Biochemist: The target is the hydrogenase maturation factor HypA from Planctomycetota: MHETSLVRSLVRQVDQIATDHDANADAVQDITIEIGPLSGVEPELVRMAYDQLCYQEPRPPATLTIELSSLQVRCLDCESDTELQDFMFRCGQCHSGRVRVISGDEFRLLSITFEEGATLA

The starting design is a 94-residue minibinder: MSKKRKVEPNIHRNKMSELWKELVAVLSGANELSNEEVQEAIDEFLENIGSFTIFEVRFMVKYVKDILKNLKFSPELEKIIKDFLKKLEEYLAQ

Predicted structure:
Amino acid sequence: MHETSLVRSLVRQVDQIATDHDANADAVQDITIEIGPLSGVEPELVRMAYDQLCYQEPRPPATLTIELSSLQVRCLDCESDTELQDFMFRCGQCHSGRVRVISGDEFRLLSITFEEGATLA
Amino acid sequence: MSKKRKVEPNIHRNKMSELWKELVAVLSGANELSNEEVQEAIDEFLENIGSFTIFEVRFMVKYVKDILKNLKFSPELEKIIKDFLKKLEEYLAQ
């Protein structure tokens, strides 16, 4: 349900971007999204929701590529940024537990690829 | 002849709430805070639990389980965090 809603909204936004570049929605070839570990979005459910949407819609399906972002924190004690490989929220420099999430909490539309519309003579 | 074009809008589509992220920060640094400070942050999250999506609550459960597995807390602090986990799980079971 949550991911189904997000995917429908994503596709509408992709279609609008294509229209803004004088292409129609059927010209979209590739969609690349980024999903962070703290985004509240499950990559497998997004994949399933997108596949279901494409089955229901009689349009050529664009390829959906899902990239997983990294979890990054900023230390409140020494101001270093640390990329975390797990949920061990510690600064890599001073080992303080006083850190703030600065990335990895988002679901983002990174890129789309499409054939440009009627620029043909 | 049509051209292929790549556009990189880099648009944020979904973001965890600030209160959700603030509690994550509090729990990650809980050993460097007073137990009262940790409890107050937990209480604020629970007071607003109806404003979170079900997936935000589920991710908080996953996060709390991960920190209990991977970090060491004093017995009193561990009890506070385990009680929080129990309340989250009870909320989700309804």
């Amino acid at each position: 349900m949550h991911e189904t809603s997000l995917v429908r909204s994503l596709v509408r936004q992709v279609d609008q971007i294509a229209t803004d570049h004088d292409a129609n929605a059927d010209a979209v070839q590739d969609i690349t999204i980024e999903i962070g570990p703290l985004s509240g979005v499950e990559p497998e459910l997004v994949r399933m929701a997108y596949d279901q949407l494409c089955y229901q819609e009689p349009r050529p399906p664009a390829t959906l590529t899902i990239e997983l972002s990294s979890l990054q924190v900023r230390c409140l004690d020494c101001e270093s940024d640390t990329e975390l490989q797990d949920f061990m929220f510690r600064c890599g420099q001073c080992h303080s537990g006083r850190v703030r999430v600065i990335s990895g909490d988002e679901f983002r539309l990174l890129s789309i690829t499409f054939e440009e519309g009627a620029t043909l003579a | 002849m049509s051209k292929k074009r790549k556009v990189e809008p880099n648009i944020h589509r979904n973001k965890m709430s600030e209160l959700w992220k603030e509690l994550v920060a509090v729990l990650s640094g809980a050993n460097e805070l007073s137990n009262e400070e940790v409890q107050e942050a937990i209480d604020e999250f629970l007071e607003n639990i109806g404003s979170f999506t079900i997936f935000e609550v589920r991710f908080m459960v996953k996060y709390v389980k991960d920190i209990l597995k991977n970090l060491k807390f004093s017995p009193e602090l561990e009890k506070i965090i385990k009680d929080f986990l129990k309340k989250l799980e009870e909320y989700l079971a309804q």

How does it sit on HypA?

Structural biologist: All structures and binding effects here come from computed models of the complex, not from measurements. Two short binder strands pair with HypA's backbone between Phe107 and Glu116. The binder's first and third helices lie against the target loops around Leu38 and Phe89, and the third also reaches HypA's His2. This design is our reference until a candidate outperforms it.

Biochemist: What happens if we swap the binder's Gly29 to Asn?

Structural biologist: Gly29, in the first helix, only grazes HypA's Gly97. The swap is predicted to be tolerated, and the reference stays. Asn29 rests against Gly97, and binder Lys15 gains a salt bridge to target Glu106, but these additions bring no clear benefit.

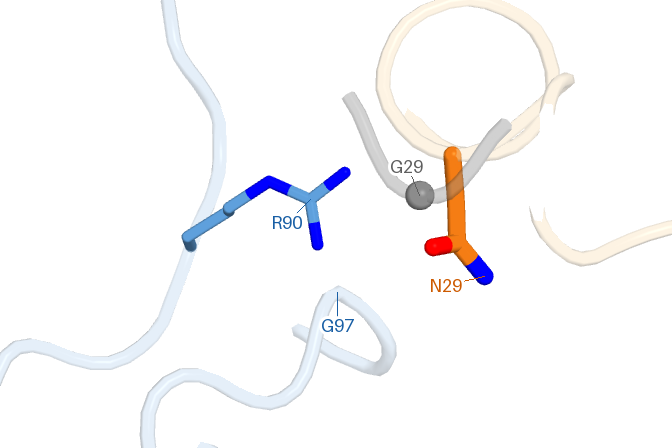
Binder Gly29 to Asn, with the old residue in gray, the new in orange, and target Arg90 and Gly97 in blue. Throughout, dashed lines are the polar contacts of just the one model drawn; the discussion ignores those that don't recur across predictions.

Biochemist: And Pro9 to Leu, in the loop between the binder's strands?

Structural biologist: Pro9 sits against HypA's Ile17 and Leu109. The modelled interface holds level, so proline stays. Leucine keeps both contacts, reaches target Ser111 and Ile112, and forms a backbone hydrogen bond with Leu110. Losing proline's rigidity may offset those gains.

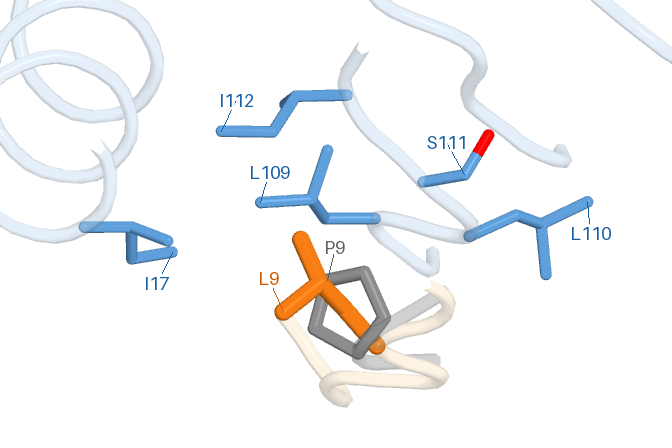
Binder Pro9 to Leu, with target Ile17 and Leu109 through Ile112.

Biochemist: What about Arg5 to Pro in the first strand?

Structural biologist: Arg5 touches HypA's His21, pairs with the backbone of Phe114 and forms a salt bridge with Glu116. This swap is predicted to be damaging. The candidate has no reliable placement, so its contacts are unknown. Proline lacks an amide hydrogen and probably disrupts the strand pairing, besides removing the charge.

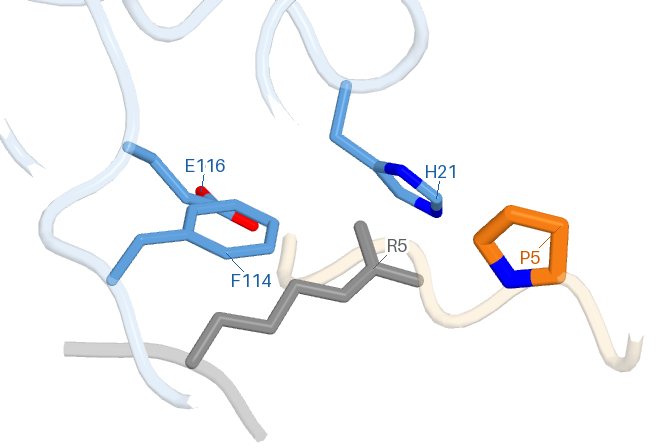
Binder Arg5 to Pro, laid onto the reference pose beside target His21, Phe114 and Glu116.

Biochemist: Suppose the second strand takes Arg13 to Leu together with Asn14 to Pro.

Structural biologist: Arg13 hydrogen-bonds to HypA's Ser9 and Gln13 and lies along Leu10 and Phe107 through Leu109. Asn14 touches target Val41 and bonds to the Ser39 backbone, and both residues pair with the backbone of Phe107. The modelled interface deteriorates, leaving the binder's position uncertain. Proline in a paired strand is again my suspect, though the two swaps aren't separated.

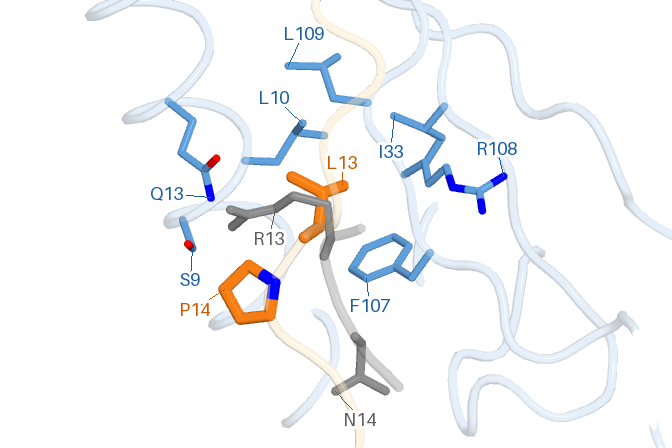
Binder Arg13 to Leu and Asn14 to Pro, with target residues including Leu10, Gln13 and Phe107.

Biochemist: How do Lys6 to Leu and Val7 to Gln fare together?

Structural biologist: In the first strand, Lys6 contacts HypA's Ser111, while Val7 nestles against His21 and Phe114 and pairs with the Ile112 backbone. The combination is predicted to be damaging, and no dependable arrangement emerges. Polar glutamine may suit valine's ring-lined site poorly, but either swap could be responsible.

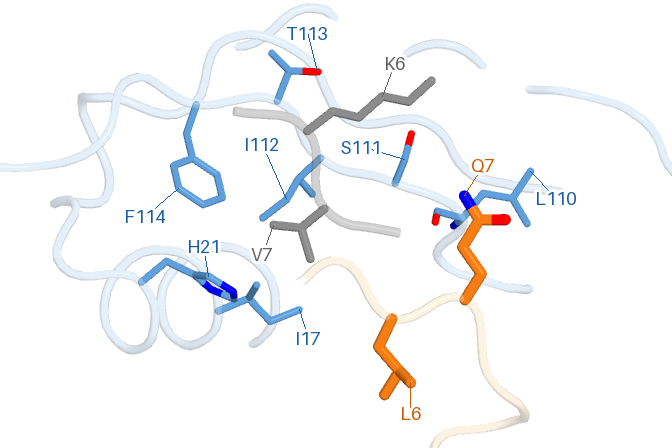
Binder Lys6 to Leu and Val7 to Gln, laid onto the reference pose near target His21, Ser111, Ile112 and Phe114.

Biochemist: What about Arg13 to Trp with Tyr63 to Ile?

Structural biologist: Arg13 spans HypA's helix at Leu10 and strand at Phe107, while Tyr63, in the binder's third helix, meets target Phe87 and Phe89. The pair is predicted to be tolerated and isn't carried forward. Trp13 keeps the strand pairing and reaches target Ile33, and Ile63 retains both phenylalanines and adds Leu38. However, binder Trp20 loses target Leu38 and binder Leu71 loses Met88, so gains and losses may cancel.

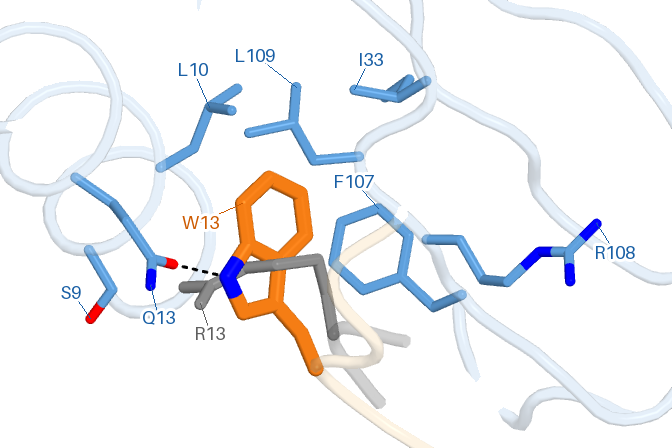
Binder Arg13 to Trp, with target residues including Leu10, Gln13, Ile33 and Phe107.

Biochemist: And Trp20 to Lys with Phe55 to Thr?

Structural biologist: Trp20, in the first helix, covers HypA's Leu38, and Phe55, in the third, leans on His2. The modelled interface deteriorates. The docking is too uncertain to describe, but replacing two aromatic rings with polar groups plausibly weakens packing against the target or within the binder. I can't apportion the loss.

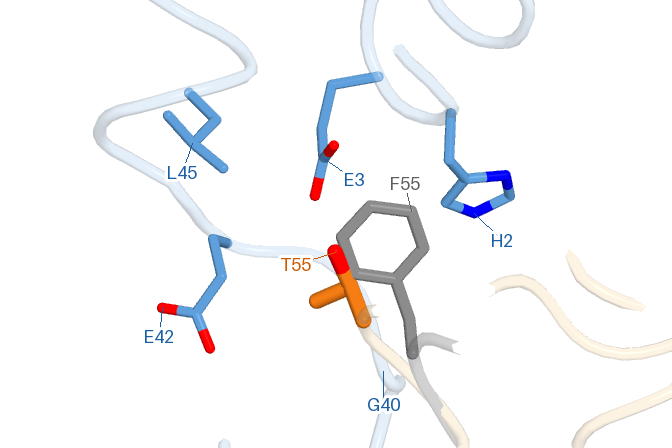
Binder Phe55 to Thr, with target His2, Glu3, Gly40, Glu42 and Leu45.

Biochemist: Does Ser2 to Asn matter?

Structural biologist: Ser2 lies just ahead of the binder's first strand, against HypA's Glu115. The prediction is essentially unchanged, as is the reference. Asn2 adds a hydrogen bond to Glu115, which is probably worth little at a chain end where water can compete.

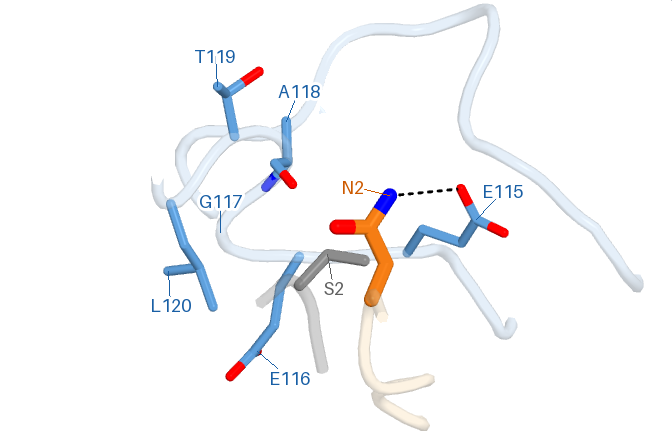
Binder Ser2 to Asn, with target Glu115 through Leu120.

Biochemist: What does Arg13 to Ile do by itself?

Structural biologist: It replaces the side chain that bonds to HypA's Ser9 and Gln13 and runs past Leu10, Phe107 and Leu109. The modelled interface improves, and this candidate becomes the reference. Ile13 gives up those polar bonds, keeps the strand pairing and nonpolar contacts, and adds target Leu6. Its compact, beta-branched shape favors strands and probably fits this greasy patch well. Hydrophobicity alone may not suffice, since the leucine and tryptophan candidates bring no gain, although each carries another swap.

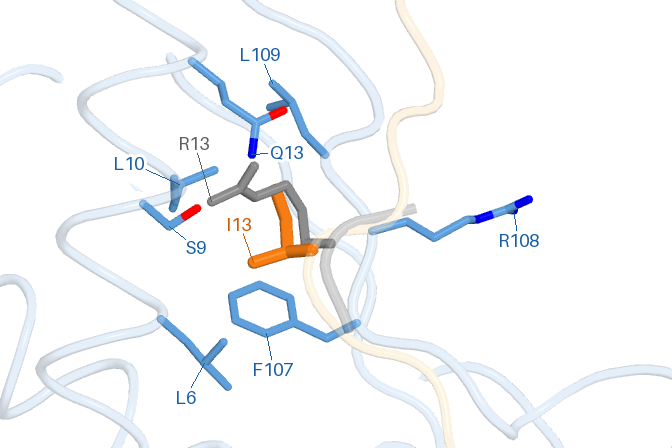
Binder Arg13 to Ile, with target residues including Leu6, Leu10, Phe107 and Leu109.

Biochemist: With Ile13 in place, what about Asn14 to Leu?

Structural biologist: Asn14 now touches HypA's Leu6 and Phe107 and still bonds to the Ser39 backbone. The swap is predicted to be tolerated, without displacing the reference. Leu14 holds on to Phe107 but loses the other two contacts, while binder Lys15 and Met16 pick up target Asp105. It looks like an even trade.

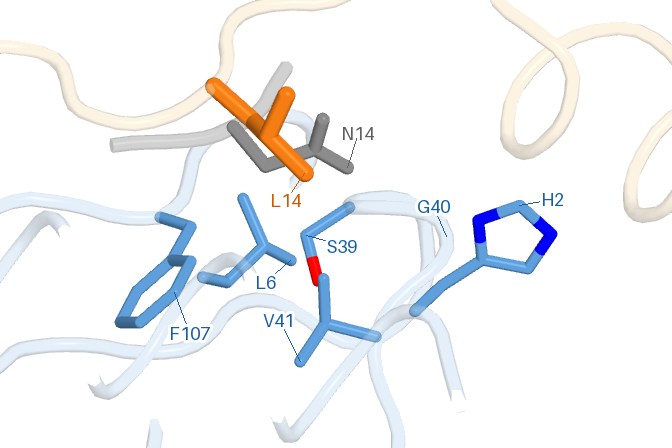
Binder Asn14 to Leu, with target residues including Leu6, Ser39 and Phe107.

Biochemist: Take Lys21 to Tyr and Glu32 to Arg, both in the first helix.

Structural biologist: Each old residue makes a salt bridge, Lys21 with HypA's Asp105 and Glu32 with its Arg90. Together the swaps are predicted to be damaging. Tyr21 hydrogen-bonds to the Asp105 backbone, Arg32 merely brushes target Gly97, and both bridges disappear. Lost charge complementarity is the likely cause, though neither swap is isolated.

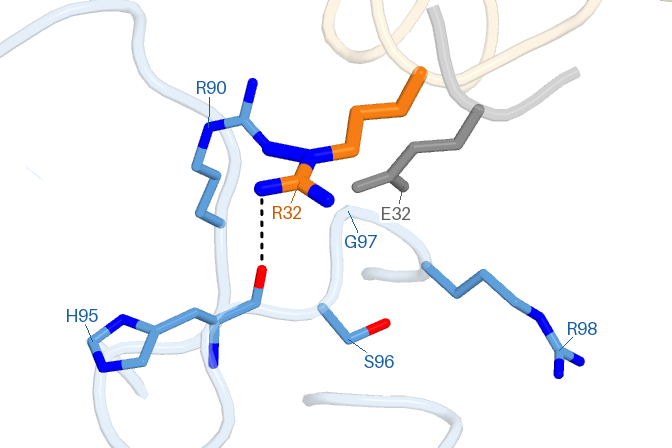
Binder Glu32 to Arg, with target Arg90 and His95 through Arg98.

Biochemist: What if Asn14 to Leu comes with Ala25 to Ile?

Structural biologist: Asn14 contacts HypA's Leu6, Ser39 and Phe107, while Ala25, in the first helix, scarcely reaches Gly97 and Val99. The modelled interface improves greatly, and both swaps join Ile13 in the reference. Ile25 presses against target Phe89 and Val99, and binder Ser28 gains a hydrogen bond to the Phe89 backbone. Leu14 touches target Phe107 and Leu6, although Ile13 loses Leu6. Since Leu14 alone is neutral, the gain seems to need Ile25, probably because it fills a hydrophobic gap. The two swaps may also cooperate.

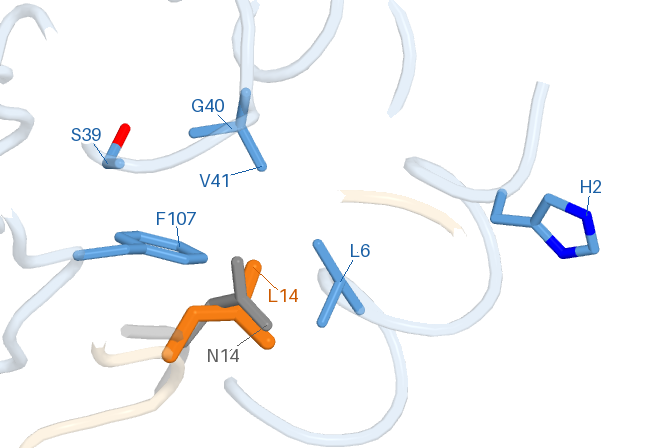
Binder Asn14 to Leu in the paired swap, with target residues including Leu6, Val41 and Phe107.

Biochemist: How about Met1 to Asn?

Structural biologist: At the binder's tip, Met1 only skims HypA's Ala118, Thr119 and Leu120. This candidate is predicted to be on a par with the reference, which stays. Asn1 finds no lasting partner, suggesting that this position contributes little with either side chain.

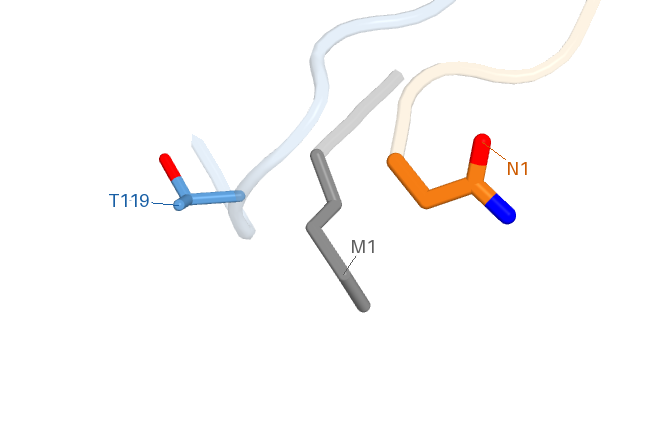
Binder Met1 to Asn, with target Thr119.

Biochemist: And Ile54 to Gln in the third helix?

Structural biologist: In the reference, Ile54 rests on HypA's His2. With glutamine, the modelled interface deteriorates. Gln54 makes no persistent target contact, binder Leu14 loses target Leu6, and binder Phe55 loses Val41. The nonpolar side chain may help seat this helix and its neighbors.

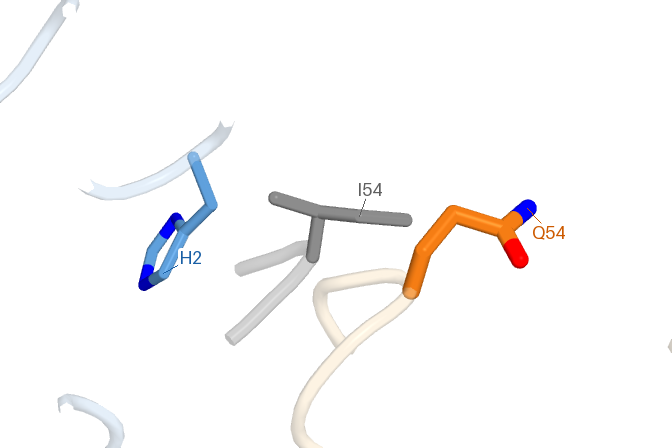
Binder Ile54 to Gln, with target His2.

Biochemist: What does Gly29 to Asn do on the current reference?

Structural biologist: Here Gly29 lies just within reach of HypA's Arg90. The swap is predicted to be advantageous and is carried forward. Asn29 hydrogen-bonds to target Arg90 and the Phe89 backbone, and the backbone of binder Ser28 also bonds to Arg90. Elsewhere, binder Ile13 regains target Leu6, while binder Arg58 loses a hydrogen bond to His2. The same swap is neutral in the starting design, so the intervening changes, perhaps Ile25 a turn away, may position asparagine to engage this loop.

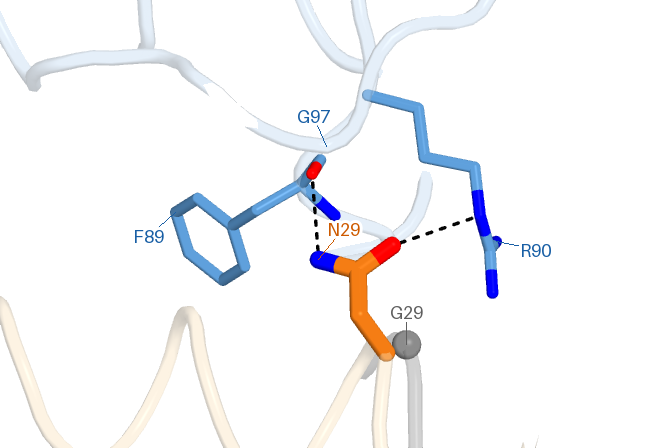
Binder Gly29 to Asn, with target Phe89, Arg90 and Gly97.

Biochemist: What about Lys3 to Ser in the first strand?

Structural biologist: Lys3 pairs through its backbone with HypA's Glu116. Serine is predicted to be tolerated, and the reference keeps lysine. The same hydrogen bond persists, which probably explains why the side chain matters little.

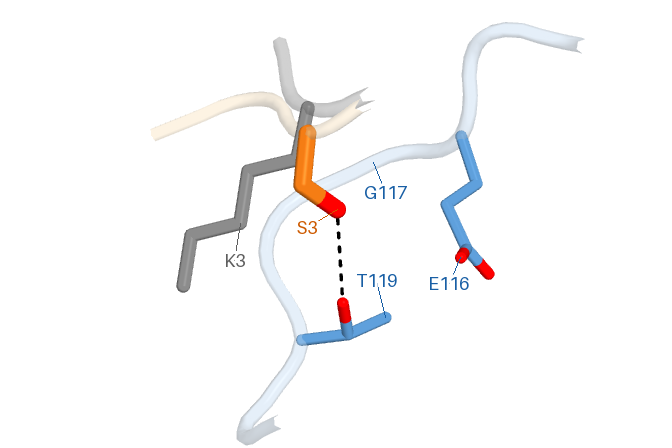
Binder Lys3 to Ser, with target Glu116, Gly117 and Thr119.

Biochemist: And Lys6 to Ile?

Structural biologist: Lys6 now lies across HypA's Ser111 and Thr113. The modelled interface is about as good as before, so the swap isn't adopted. Ile6 touches only Thr113, suggesting that neither the charge nor the Ser111 contact is essential.

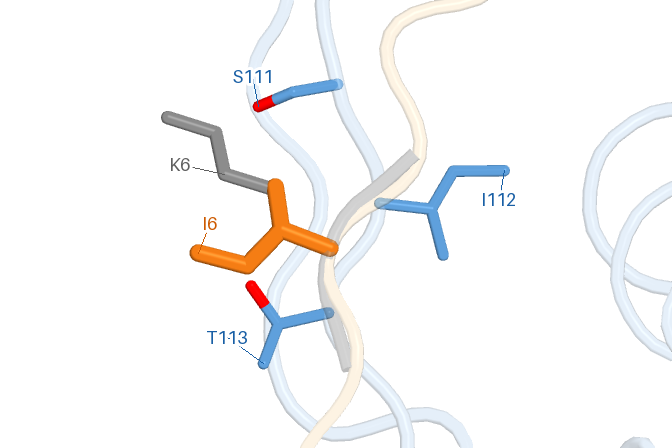
Binder Lys6 to Ile, with target Ser111, Ile112 and Thr113.

Biochemist: Next door, what does Val7 to Lys do?

Structural biologist: Val7 still sits against HypA's His21 and Phe114 and pairs with Ile112. The change is predicted to be damaging. Lys7 keeps all those contacts, so they don't explain the result. Farther away, binder Ile13 loses target Leu6 and Arg108, and binder Ile54 loses His2. A long polar side chain may be unwelcome here, which would also fit the candidate carrying Gln7.

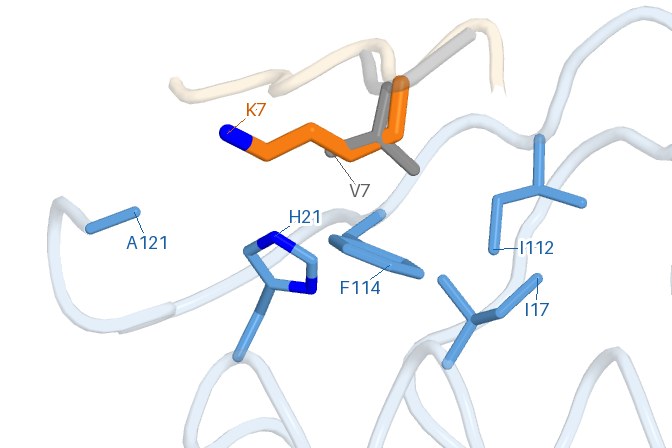
Binder Val7 to Lys, with target residues including Ile17, His21, Ile112 and Phe114.

Biochemist: Which design comes out best overall?

Structural biologist: The one combining Arg13 to Ile, Asn14 to Leu, Ala25 to Ile and Gly29 to Asn. Its interface is confidently predicted and, in the models, far better than that of the starting design.

Its sequence is: MSKKRKVEPNIHILKMSELWKELVIVLSNANELSNEEVQEAIDEFLENIGSFTIFEVRFMVKYVKDILKNLKFSPELEKIIKDFLKKLEEYLAQ

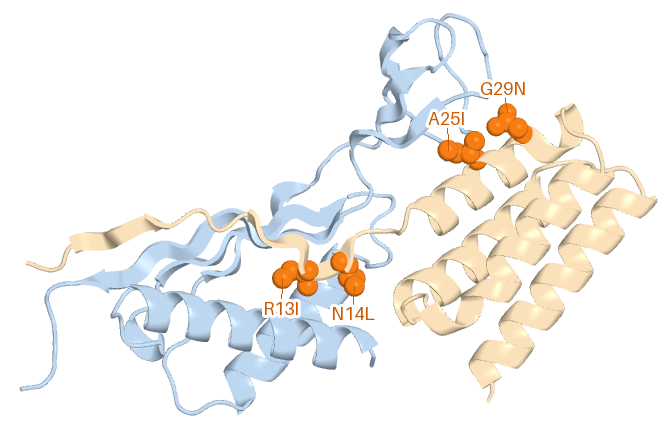
The whole final complex, with HypA in pale blue, the binder in pale orange, and side chains that differ from the start as orange spheres.

Biochemist: So what does HypA want from a binder?

Structural biologist: The predictions favor backbone pairing along HypA's Phe107 to Glu116, backed by compact nonpolar side chains. That means binder Val7 against target His21 and Phe114, and Ile13 against Leu6, Leu10, Phe107 and Leu109. Binder position 14 accepts asparagine or leucine, with leucine in the best design.

On the binder's first helix, they favor a hydrophobic Ile25 against target Phe89 and Val99 and, in that setting, Asn29 hydrogen-bonding to Arg90 and the Phe89 backbone. On the third, they favor nonpolar Ile54 beside target His2. Paired swaps also argue, less specifically, for keeping the binder's aromatic Trp20 and Phe55 and its charged Lys21 and Glu32.

Binder positions 1, 2, 3, 6 and 9 each tolerate a swap without benefit, so extra contacts alone are no guarantee of a gain. The predictions disfavor proline within the paired strands, long polar side chains at binder positions 7 and 54, and giving up the charges that complement HypA's Asp105 and Arg90 together.